Target, a HEPN domain protein from Desulfurococcaceae: MSMEYVDLLRSRAKRYLESALNNLLSNRFDVAIVEAEIASQLALKALIAKIGFEPPRTHMVRQLFSFIIDNRLLPENMLNIIRNYVKKNREKLIILERARIVGQYGASDVDRDEAEIAVNTAREVLGVVEKLWEMVV

Starting antibody Fv: VH: EVQLVESGGGLVQPGKSLKLSCEASGFTFSKSFMHWVRQAPGRGLESVAYISDDGYNKKYADAVKGRFTVSRDNAKNLLFLQMNILKSEDTAMYYCARSHRARLYWGQGTMVTVSS VL: DIQMTQSPSSLPASLGDRVTINCQASQDVGDFLNWYQQKPGKAPKLLIYYASSLEDGVPSRFSGSGSGRDSSFTISSLESEDIGSYYCQQSDSLLFTFGPGTKLEIK

Predicted structure:
């Protein structure tokens, strides 16, 4: 995977997060949570590609984290950043993973609290990716 | 080899502005996170600002928030620090630092003196 | 921000001495901790990264140890060229922060 494509995925992740924040502020909660999930997915896939591996297809955010951990794609100290984040934030990550389906196909409206959790969790995921991005070659 | 050359320091009066520059060479500037770190005379090191490789993320020390702005021009390999509303406590040597794998590599600094 | 402390603040020592500088972080930083030397009138220079890894070109008399909140830096046999100030720095979270420094002097 080319570094140009890796950079494109990263840039798209950031643009989706910006759009999610704007939609959250505009009370478009269903769109906001979909964009938050997409941002998180793209950020993690960009990181996996930067490390030099093919990102898994159609995987939830925790599965993308587990791919990095289980295949030992990073040095142990960097893997511990991911392990600690995932352990502390399991429930928020589950909400984020569901967000795309809930926002597109859910039978009920998305409320502000759910949208805030999803968008803020996406911001945190991009933060973890940004930290690791600086640390990897 | 990696080089960082700061410029733009000098003597300024309180309340005035100054813009520092840092010219980088010997590494891929557009892929490096960059920092400004200062050291008041006879004092320790204090981080001032950080900017990510693509310029998207920035952070500032509390003492300079709202007064200082970090920026970069990746096409020209330049890092900047715009310093507004300068105070006497901003008097320091200002270092440009490249971050590589969370390790800082330093320029030689440019001196800023804020005095009446 | 993660606050860093160092002890001692000043360390007079004799040539050939083993010297140790301690560093504490306000929270667990794992092994994301670096040590810098600053000789008088010069920019800081990286010596140790990831708590215990020696930067290329740095003499083997320098070493680091520790993790979490507590780390230490050691010079096994002090040489005259080691005069200067030493700073620990956490690299776990942005904005990076430094200890207040330790001034090493030959007595």

The site is mostly helical and rich in charge. Target Arg10 and Lys14 face aspartates in the antibody's CDR-H2, while target Glu130, Lys131, Glu134 and Met135 lead toward the terminal Val137. The light chain also reaches target Asn77 and Ile81. Numbering runs sequentially along each chain, not by an antibody scheme.

Every structure and binding effect described here is computed, not measured. Each mutant is made from, and compared with, the best design so far, called the reference.

## Mutant 1

What happens when heavy-chain Ser52 goes to Tyr and Asp54 to Glu, both in CDR-H2?

Result: The mutant is predicted to bind far worse. In the reference, Ser52 grazes target Glu130 and Asp54 forms salt bridges with target Arg10 and Lys14. Larger side chains may crowd this loop, but the mutant has no reliable modelled placement to confirm it.

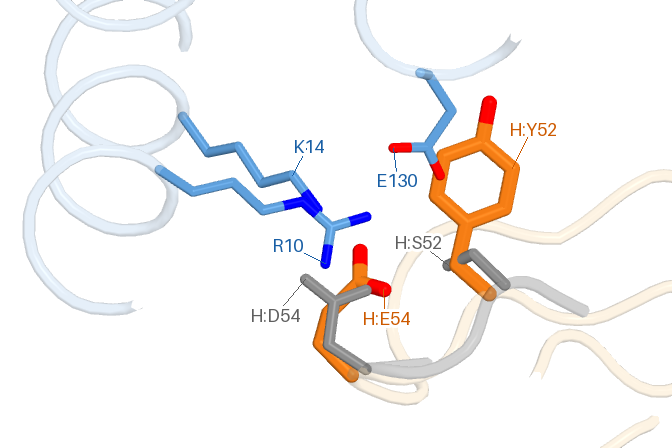
Heavy-chain Ser52 to Tyr and Asp54 to Glu are overlaid on the reference pose near target Arg10, Lys14 and Glu130, with old side chains gray, new ones orange and target residues blue. Each close-up shows one of several predicted models, with close polar atoms joined by dashes; the text goes by what most predictions agree on, which may be fewer bonds.

## Mutant 2

How does the design fare with heavy-chain Tyr56 to Trp and Arg101 to Lys, plus light-chain Leu95 to Tyr?

Result: It outperforms the reference in silico by a wide margin, and all three edits carry forward. Tyr56 lay against target Lys14; the broader Trp ring also covers target Arg15, plausibly suiting the long stems of these basic residues. In CDR-H3, Lys101 only brushes target Glu134 and Met135, where Arg rested on Met135 and Val137. Position 95 makes no lasting contact either way, but neighbouring light-chain Leu94 settles onto target Glu130, Lys131 and Glu134. No single edit can take the credit.

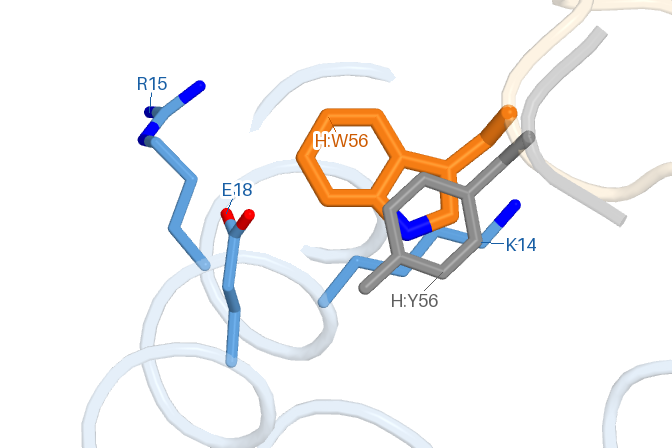
Heavy-chain Tyr56 to Trp is shown with target Lys14, Arg15 and Glu18.

## Mutant 3

What follows from heavy-chain Lys101 to Arg, with light-chain Ser93 to Ile and Leu94 to Pro?

Result: Predicted binding is worse. In CDR-L3, Pro94 merely grazes target Lys131, giving up leucine's broad packing, which is a likely cause. Position 101 keeps its faint contacts and position 93 stays unengaged. Elsewhere, heavy-chain Lys31 loses target Asp7 and light-chain Asp31 stops packing against target Asn77.

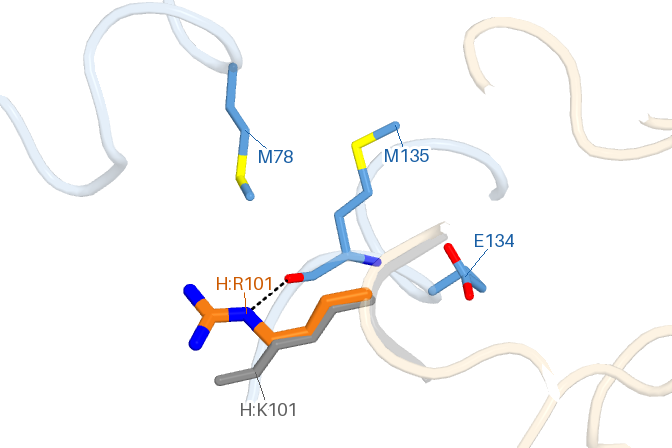
Heavy-chain Lys101 to Arg appears beside target Met78, Glu134 and Met135.

## Mutant 4

What do heavy-chain Phe33 to His and light-chain Asp92 to Glu do together?

Result: The pair underperforms greatly in silico. In the reference, Phe33 of CDR-H1 lies across target Glu130 and Glu134, while Asp92 holds target Lys131 by a salt bridge and a backbone hydrogen bond. A more polar ring or a longer acid could disturb these fits, though the mutant's position is too uncertain to tell.

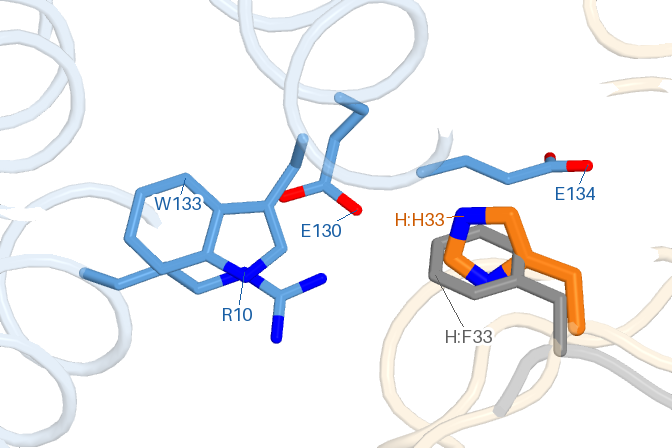
Heavy-chain Phe33 to His is drawn with target Arg10, Glu130, Trp133 and Glu134.

## Mutant 5

How do heavy-chain Ser32 to Tyr and His100 to Gln affect the design?

Result: This mutant is predicted to bind better and becomes the reference. Ser32 had no stable contact, whereas Tyr32 reaches from CDR-H1 to target Val137, offering a ring to a hydrophobic side chain. Gln100 skims target Glu134, as His did, and now Val137 too. Covering the terminus may outweigh the lost salt bridge between heavy-chain Lys31 and target Asp7.

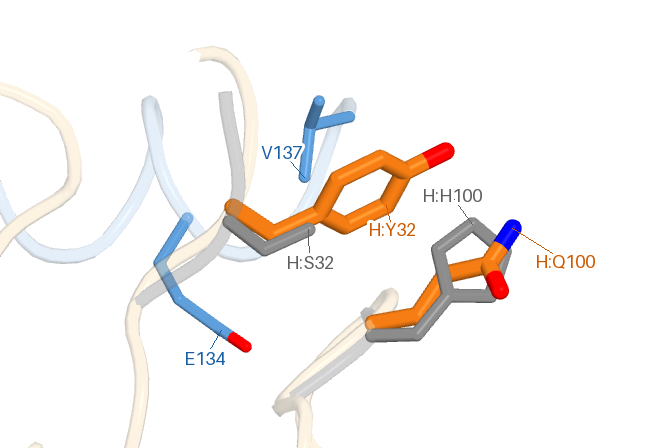
Heavy-chain Ser32 to Tyr and His100 to Gln are shown with target Glu134 and Val137.

## Mutant 6

What about heavy-chain Lys101 to Phe with light-chain Phe96 to Asn?

Result: Binding is predicted to be much worse. Reference Lys101 leans on target Val137, and Phe96 lightly touches target Glu134. No dependable pose emerges for the mutant, and these modest contacts do not explain so large a drop.

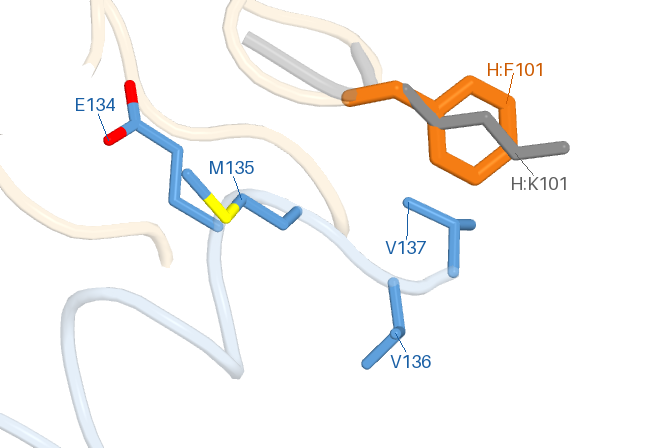
Heavy-chain Lys101 to Phe appears with target Glu134 through Val137.

## Mutant 7

What comes of changing heavy-chain Asp53 to Glu and Asp54 to Glu?

Result: In silico, the mutant underperforms severely. Both aspartates pair with target Arg10, and Asp54 also with target Lys14. Glutamate keeps the charge but adds a methylene, so reach probably matters here. The mutant cannot be placed reliably enough to check.

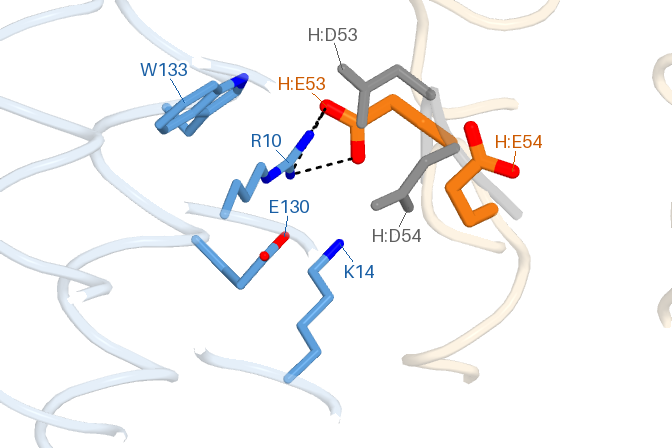
Heavy-chain Asp53 to Glu and Asp54 to Glu are drawn near target Arg10, Lys14 and Glu130.

## Mutant 8

Where do heavy-chain Tyr32 to Ser and Ala102 to Met take the design?

Result: It is predicted to bind far worse. Met102 keeps alanine's backbone hydrogen bond to target Glu134 and adds packing against target Lys131, Glu134 and Met135. However, Ser32 gives up target Val137, and light-chain Asp31 loses its hydrogen bond to target Asn77. The missing ring, the added bulk in CDR-H3, or both may be responsible.

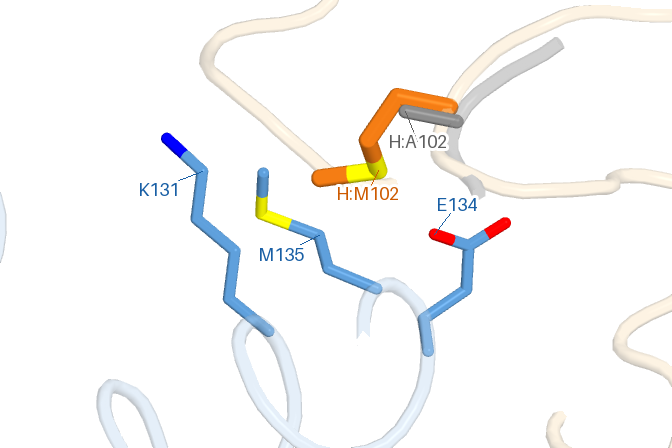
Heavy-chain Ala102 to Met is shown with target Lys131, Glu134 and Met135.

## Mutant 9

What is the effect of heavy-chain Ala102 to Ser and light-chain Gly30 to Ser?

Result: The mutant outperforms the reference in silico and replaces it. Ser102 retains the backbone hydrogen bond to target Glu134 and adds one from its hydroxyl, a compact donor well suited to a carboxylate. Next door, heavy-chain Lys101 gains packing with target Val136 and a backbone-to-backbone hydrogen bond with target Val137. Light-chain position 30 has no steady contact before or after, so Ser102 is the likelier contributor, although it is not tested alone.

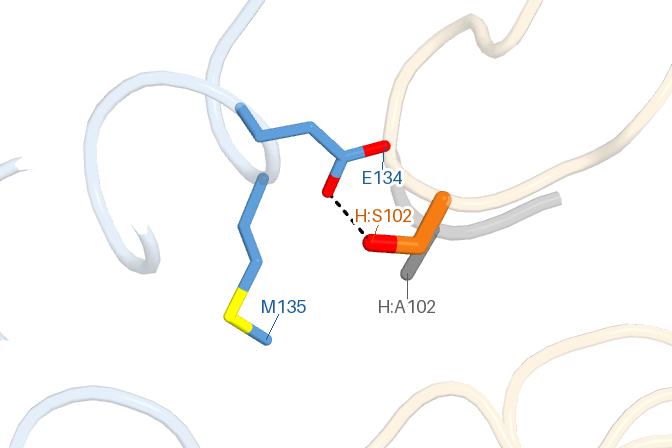
Heavy-chain Ala102 to Ser appears beside target Glu134 and Met135.

## Mutant 10

How do heavy-chain Trp56 to Tyr, Asn57 to Glu and Lys101 to Arg play out?

Result: Together they are predicted to make binding worse. Trp56 spans target Lys14, Arg15 and Glu18; Tyr packs only against Lys14, despite hydrogen bonds to that residue's backbone and to Glu18. Glu57 loses asparagine's hydrogen bond to target Glu130 and sets acid against acid, which is probably unfavorable. Arg101 keeps target Met135 and Val137 but drops Val136.

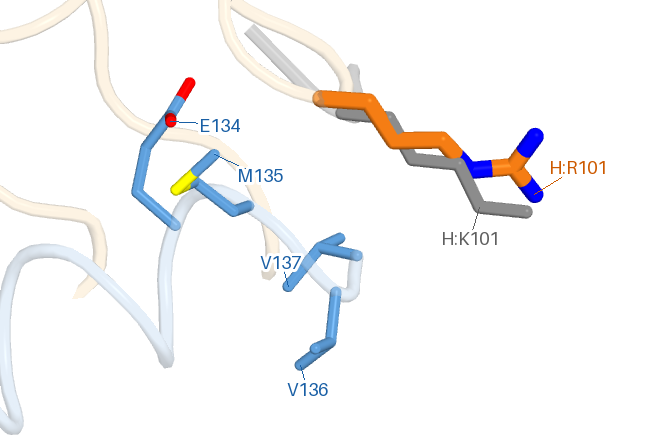
Heavy-chain Lys101 to Arg is drawn with target Glu134 through Val137.

## Mutant 11

What happens with heavy-chain Asp54 to Glu and light-chain Phe32 to His?

Result: This combination underperforms sharply in silico. Glu54 loses the salt bridges to target Arg10 and Lys14 and ends up near the like-charged target Asp7. In CDR-L1, Phe32 rested on target Asn77, Ile81 and Met135; His keeps Ile81 and hydrogen-bonds to the Asn77 backbone, but leaves Met135. New hydrogen bonds to target Lys131 elsewhere apparently cannot compensate.

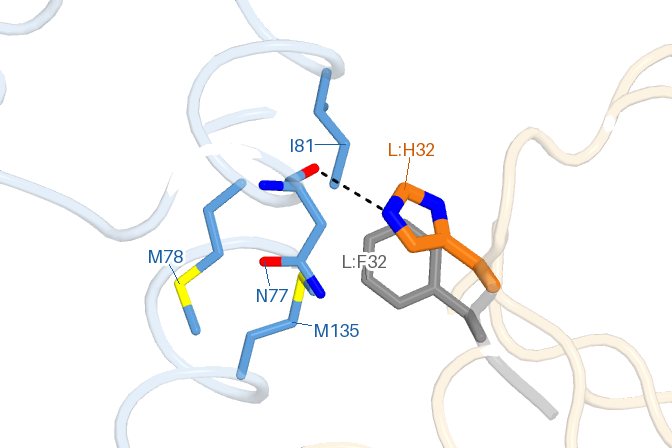
Light-chain Phe32 to His is shown with target Asn77, Met78, Ile81 and Met135.

## Mutant 12

What do heavy-chain Ser52 to Ile and light-chain Leu94 to Gly bring?

Result: The mutant is predicted to bind much worse. Glycine has no side chain to replace leucine's packing across target Glu130, Lys131 and Glu134. Ile52 meets target Glu130 more fully than Ser did, but nearby heavy-chain Asp54 loses its salt bridge to target Arg10, suggesting that the bulk shifts CDR-H2.

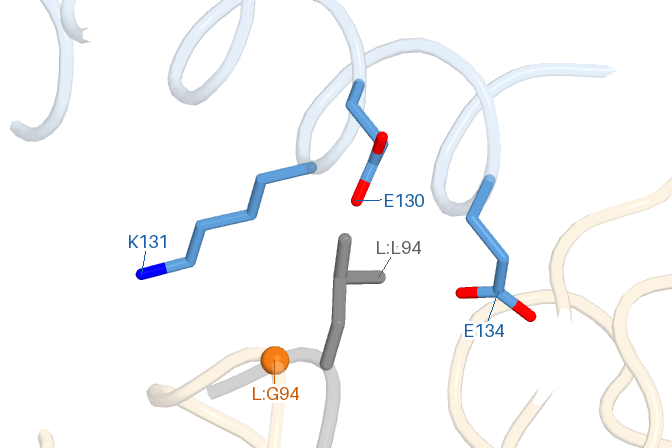
Light-chain Leu94 to Gly appears with target Glu130, Lys131 and Glu134.

## Mutant 13

How does the interface respond to heavy-chain Lys31 to Arg, Tyr32 to Arg and Asp54 to Leu?

Result: The design underperforms in silico. Lys31 only skimmed target Val137; Arg31 forms a salt bridge with target Asp7 but approaches the positive target Lys50. Arg32 loses most of tyrosine's contact with target Val137, and uncharged Leu54 cannot pair with target Arg10 or Lys14. The new salt bridge seems a poor exchange.

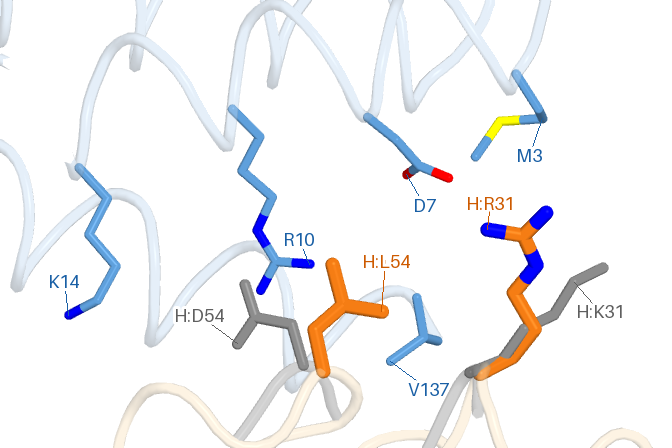
Heavy-chain Lys31 to Arg and Asp54 to Leu are drawn with target Asp7, Arg10, Lys14 and Val137.

## Mutant 14

What about heavy-chain Asn57 to Ser and Ser102 to Arg?

Result: Worse binding is predicted. Ser57 preserves the hydrogen bond to target Glu130. Arg102 replaces serine's side-chain hydrogen bond to target Glu134 with a salt bridge and packs more widely, but sits close to the positive target Lys131. Meanwhile, heavy-chain Lys101 loses its hold on target Met135, Val136 and Val137. A large residue here may gain contacts at its neighbour's expense.

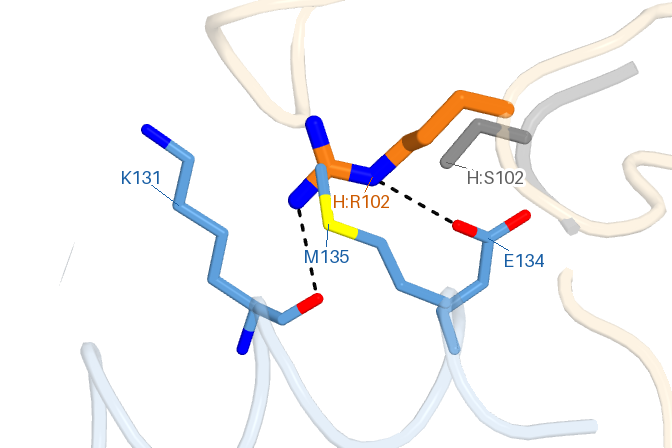
Heavy-chain Ser102 to Arg is shown with target Lys131, Glu134 and Met135.

## Mutant 15

What follows from heavy-chain Asp54 to Val and Trp56 to Glu, with light-chain Asp92 to Lys?

Result: The mutant underperforms by a wide margin in silico. It has no trustworthy pose, so the reference must supply the clues. Val54 removes the acid facing target Arg10 and Lys14, Glu56 replaces a ring with an acid near target Glu18, and Lys92 would turn attraction to target Lys131 into repulsion.

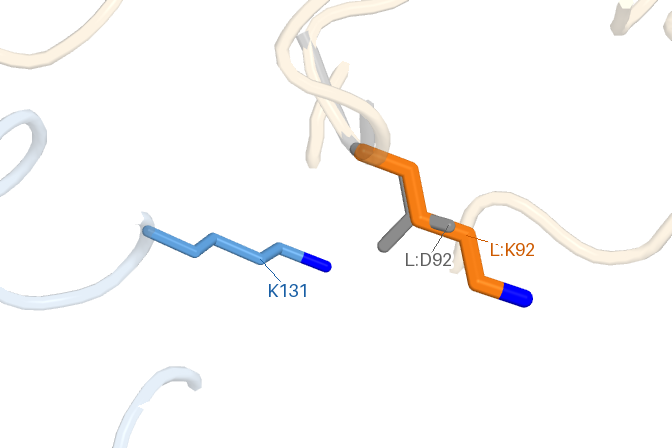
Light-chain Asp92 to Lys is overlaid on the reference pose beside target Lys131.

## Mutant 16

How do heavy-chain Phe33 to Ser and light-chain Phe96 to Pro fare?

Result: This mutant is predicted to bind worse. Ser33 hydrogen-bonds to target Glu134 but lacks the ring's packing over Glu130 and Glu134, and heavy-chain Asn57 loses its bond to target Glu130. Pro96 gives up a faint touch on target Glu134. Aromatic coverage may be worth more here than the added hydrogen bond.

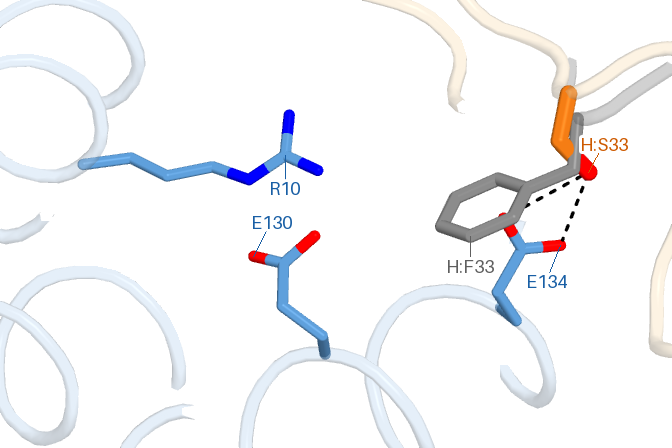
Heavy-chain Phe33 to Ser appears with target Arg10, Glu130 and Glu134.

## Mutant 17

What is the effect of heavy-chain Tyr32 to Glu and light-chain Leu94 to Met?

Result: The pair underperforms the reference in silico. Glu32 loses the packing against target Val137, a nonpolar side chain with little to offer an acid. Met94 keeps target Lys131 and Glu134 but misses Glu130, perhaps because leucine's branched shape fits better.

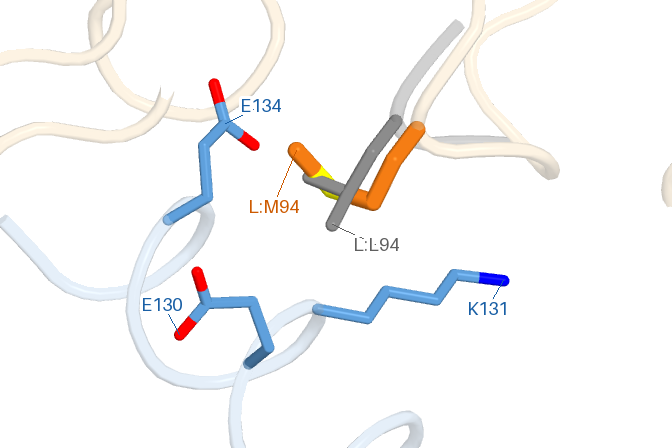
Light-chain Leu94 to Met is drawn with target Glu130, Lys131 and Glu134.

## What the predictions favor

The best design is mutant 9, predicted to bind far better than the start. It carries heavy-chain Tyr32, Trp56, Gln100, Lys101 and Ser102, with light-chain Ser30 and Tyr95.

Final sequences: VH: EVQLVESGGGLVQPGKSLKLSCEASGFTFSKYFMHWVRQAPGRGLESVAYISDDGWNKKYADAVKGRFTVSRDNAKNLLFLQMNILKSEDTAMYYCARSQKSRLYWGQGTMVTVSS VL: DIQMTQSPSSLPASLGDRVTINCQASQDVSDFLNWYQQKPGKAPKLLIYYASSLEDGVPSRFSGSGSGRDSSFTISSLESEDIGSYYCQQSDSLYFTFGPGTKLEIK

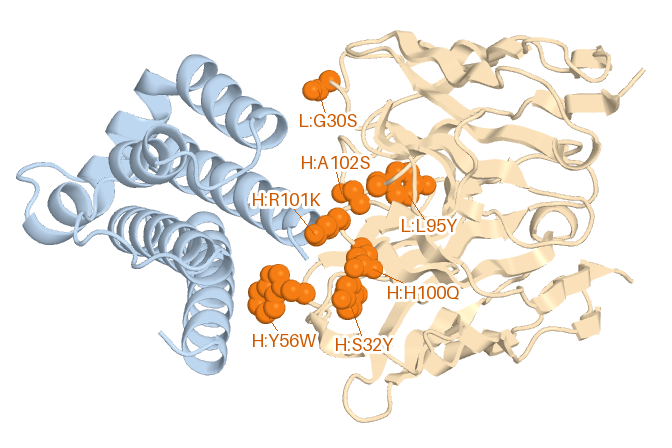
The whole final complex shows the target in pale blue and the binder in pale orange, with side chains that differ from the start as orange spheres.

Because edits always come in groups, preferences at single positions remain inferences. Facing target Arg10 and Lys14, the predictions favor short acids at heavy-chain 53 and 54, alongside a broad ring at heavy-chain 56 over target Lys14, Arg15 and Glu18.

Around target Glu130 and Glu134, they favor nonpolar packing from heavy-chain Phe33 and light-chain Leu94, with small hydrogen-bonding residues at heavy-chain 57, 99 and 102. Light-chain Asp92 answers the charge of target Lys131, and light-chain Phe32 covers target Asn77, Ile81 and Met135. Heavy-chain Tyr32 and Lys101 hold the target's terminus.

The predictions argue against lengthening or removing the interface aspartates, adding bulk at heavy-chain 52 or 102, and trading the packing rings or leucine for small or polar residues, even when the replacement makes a new contact of its own.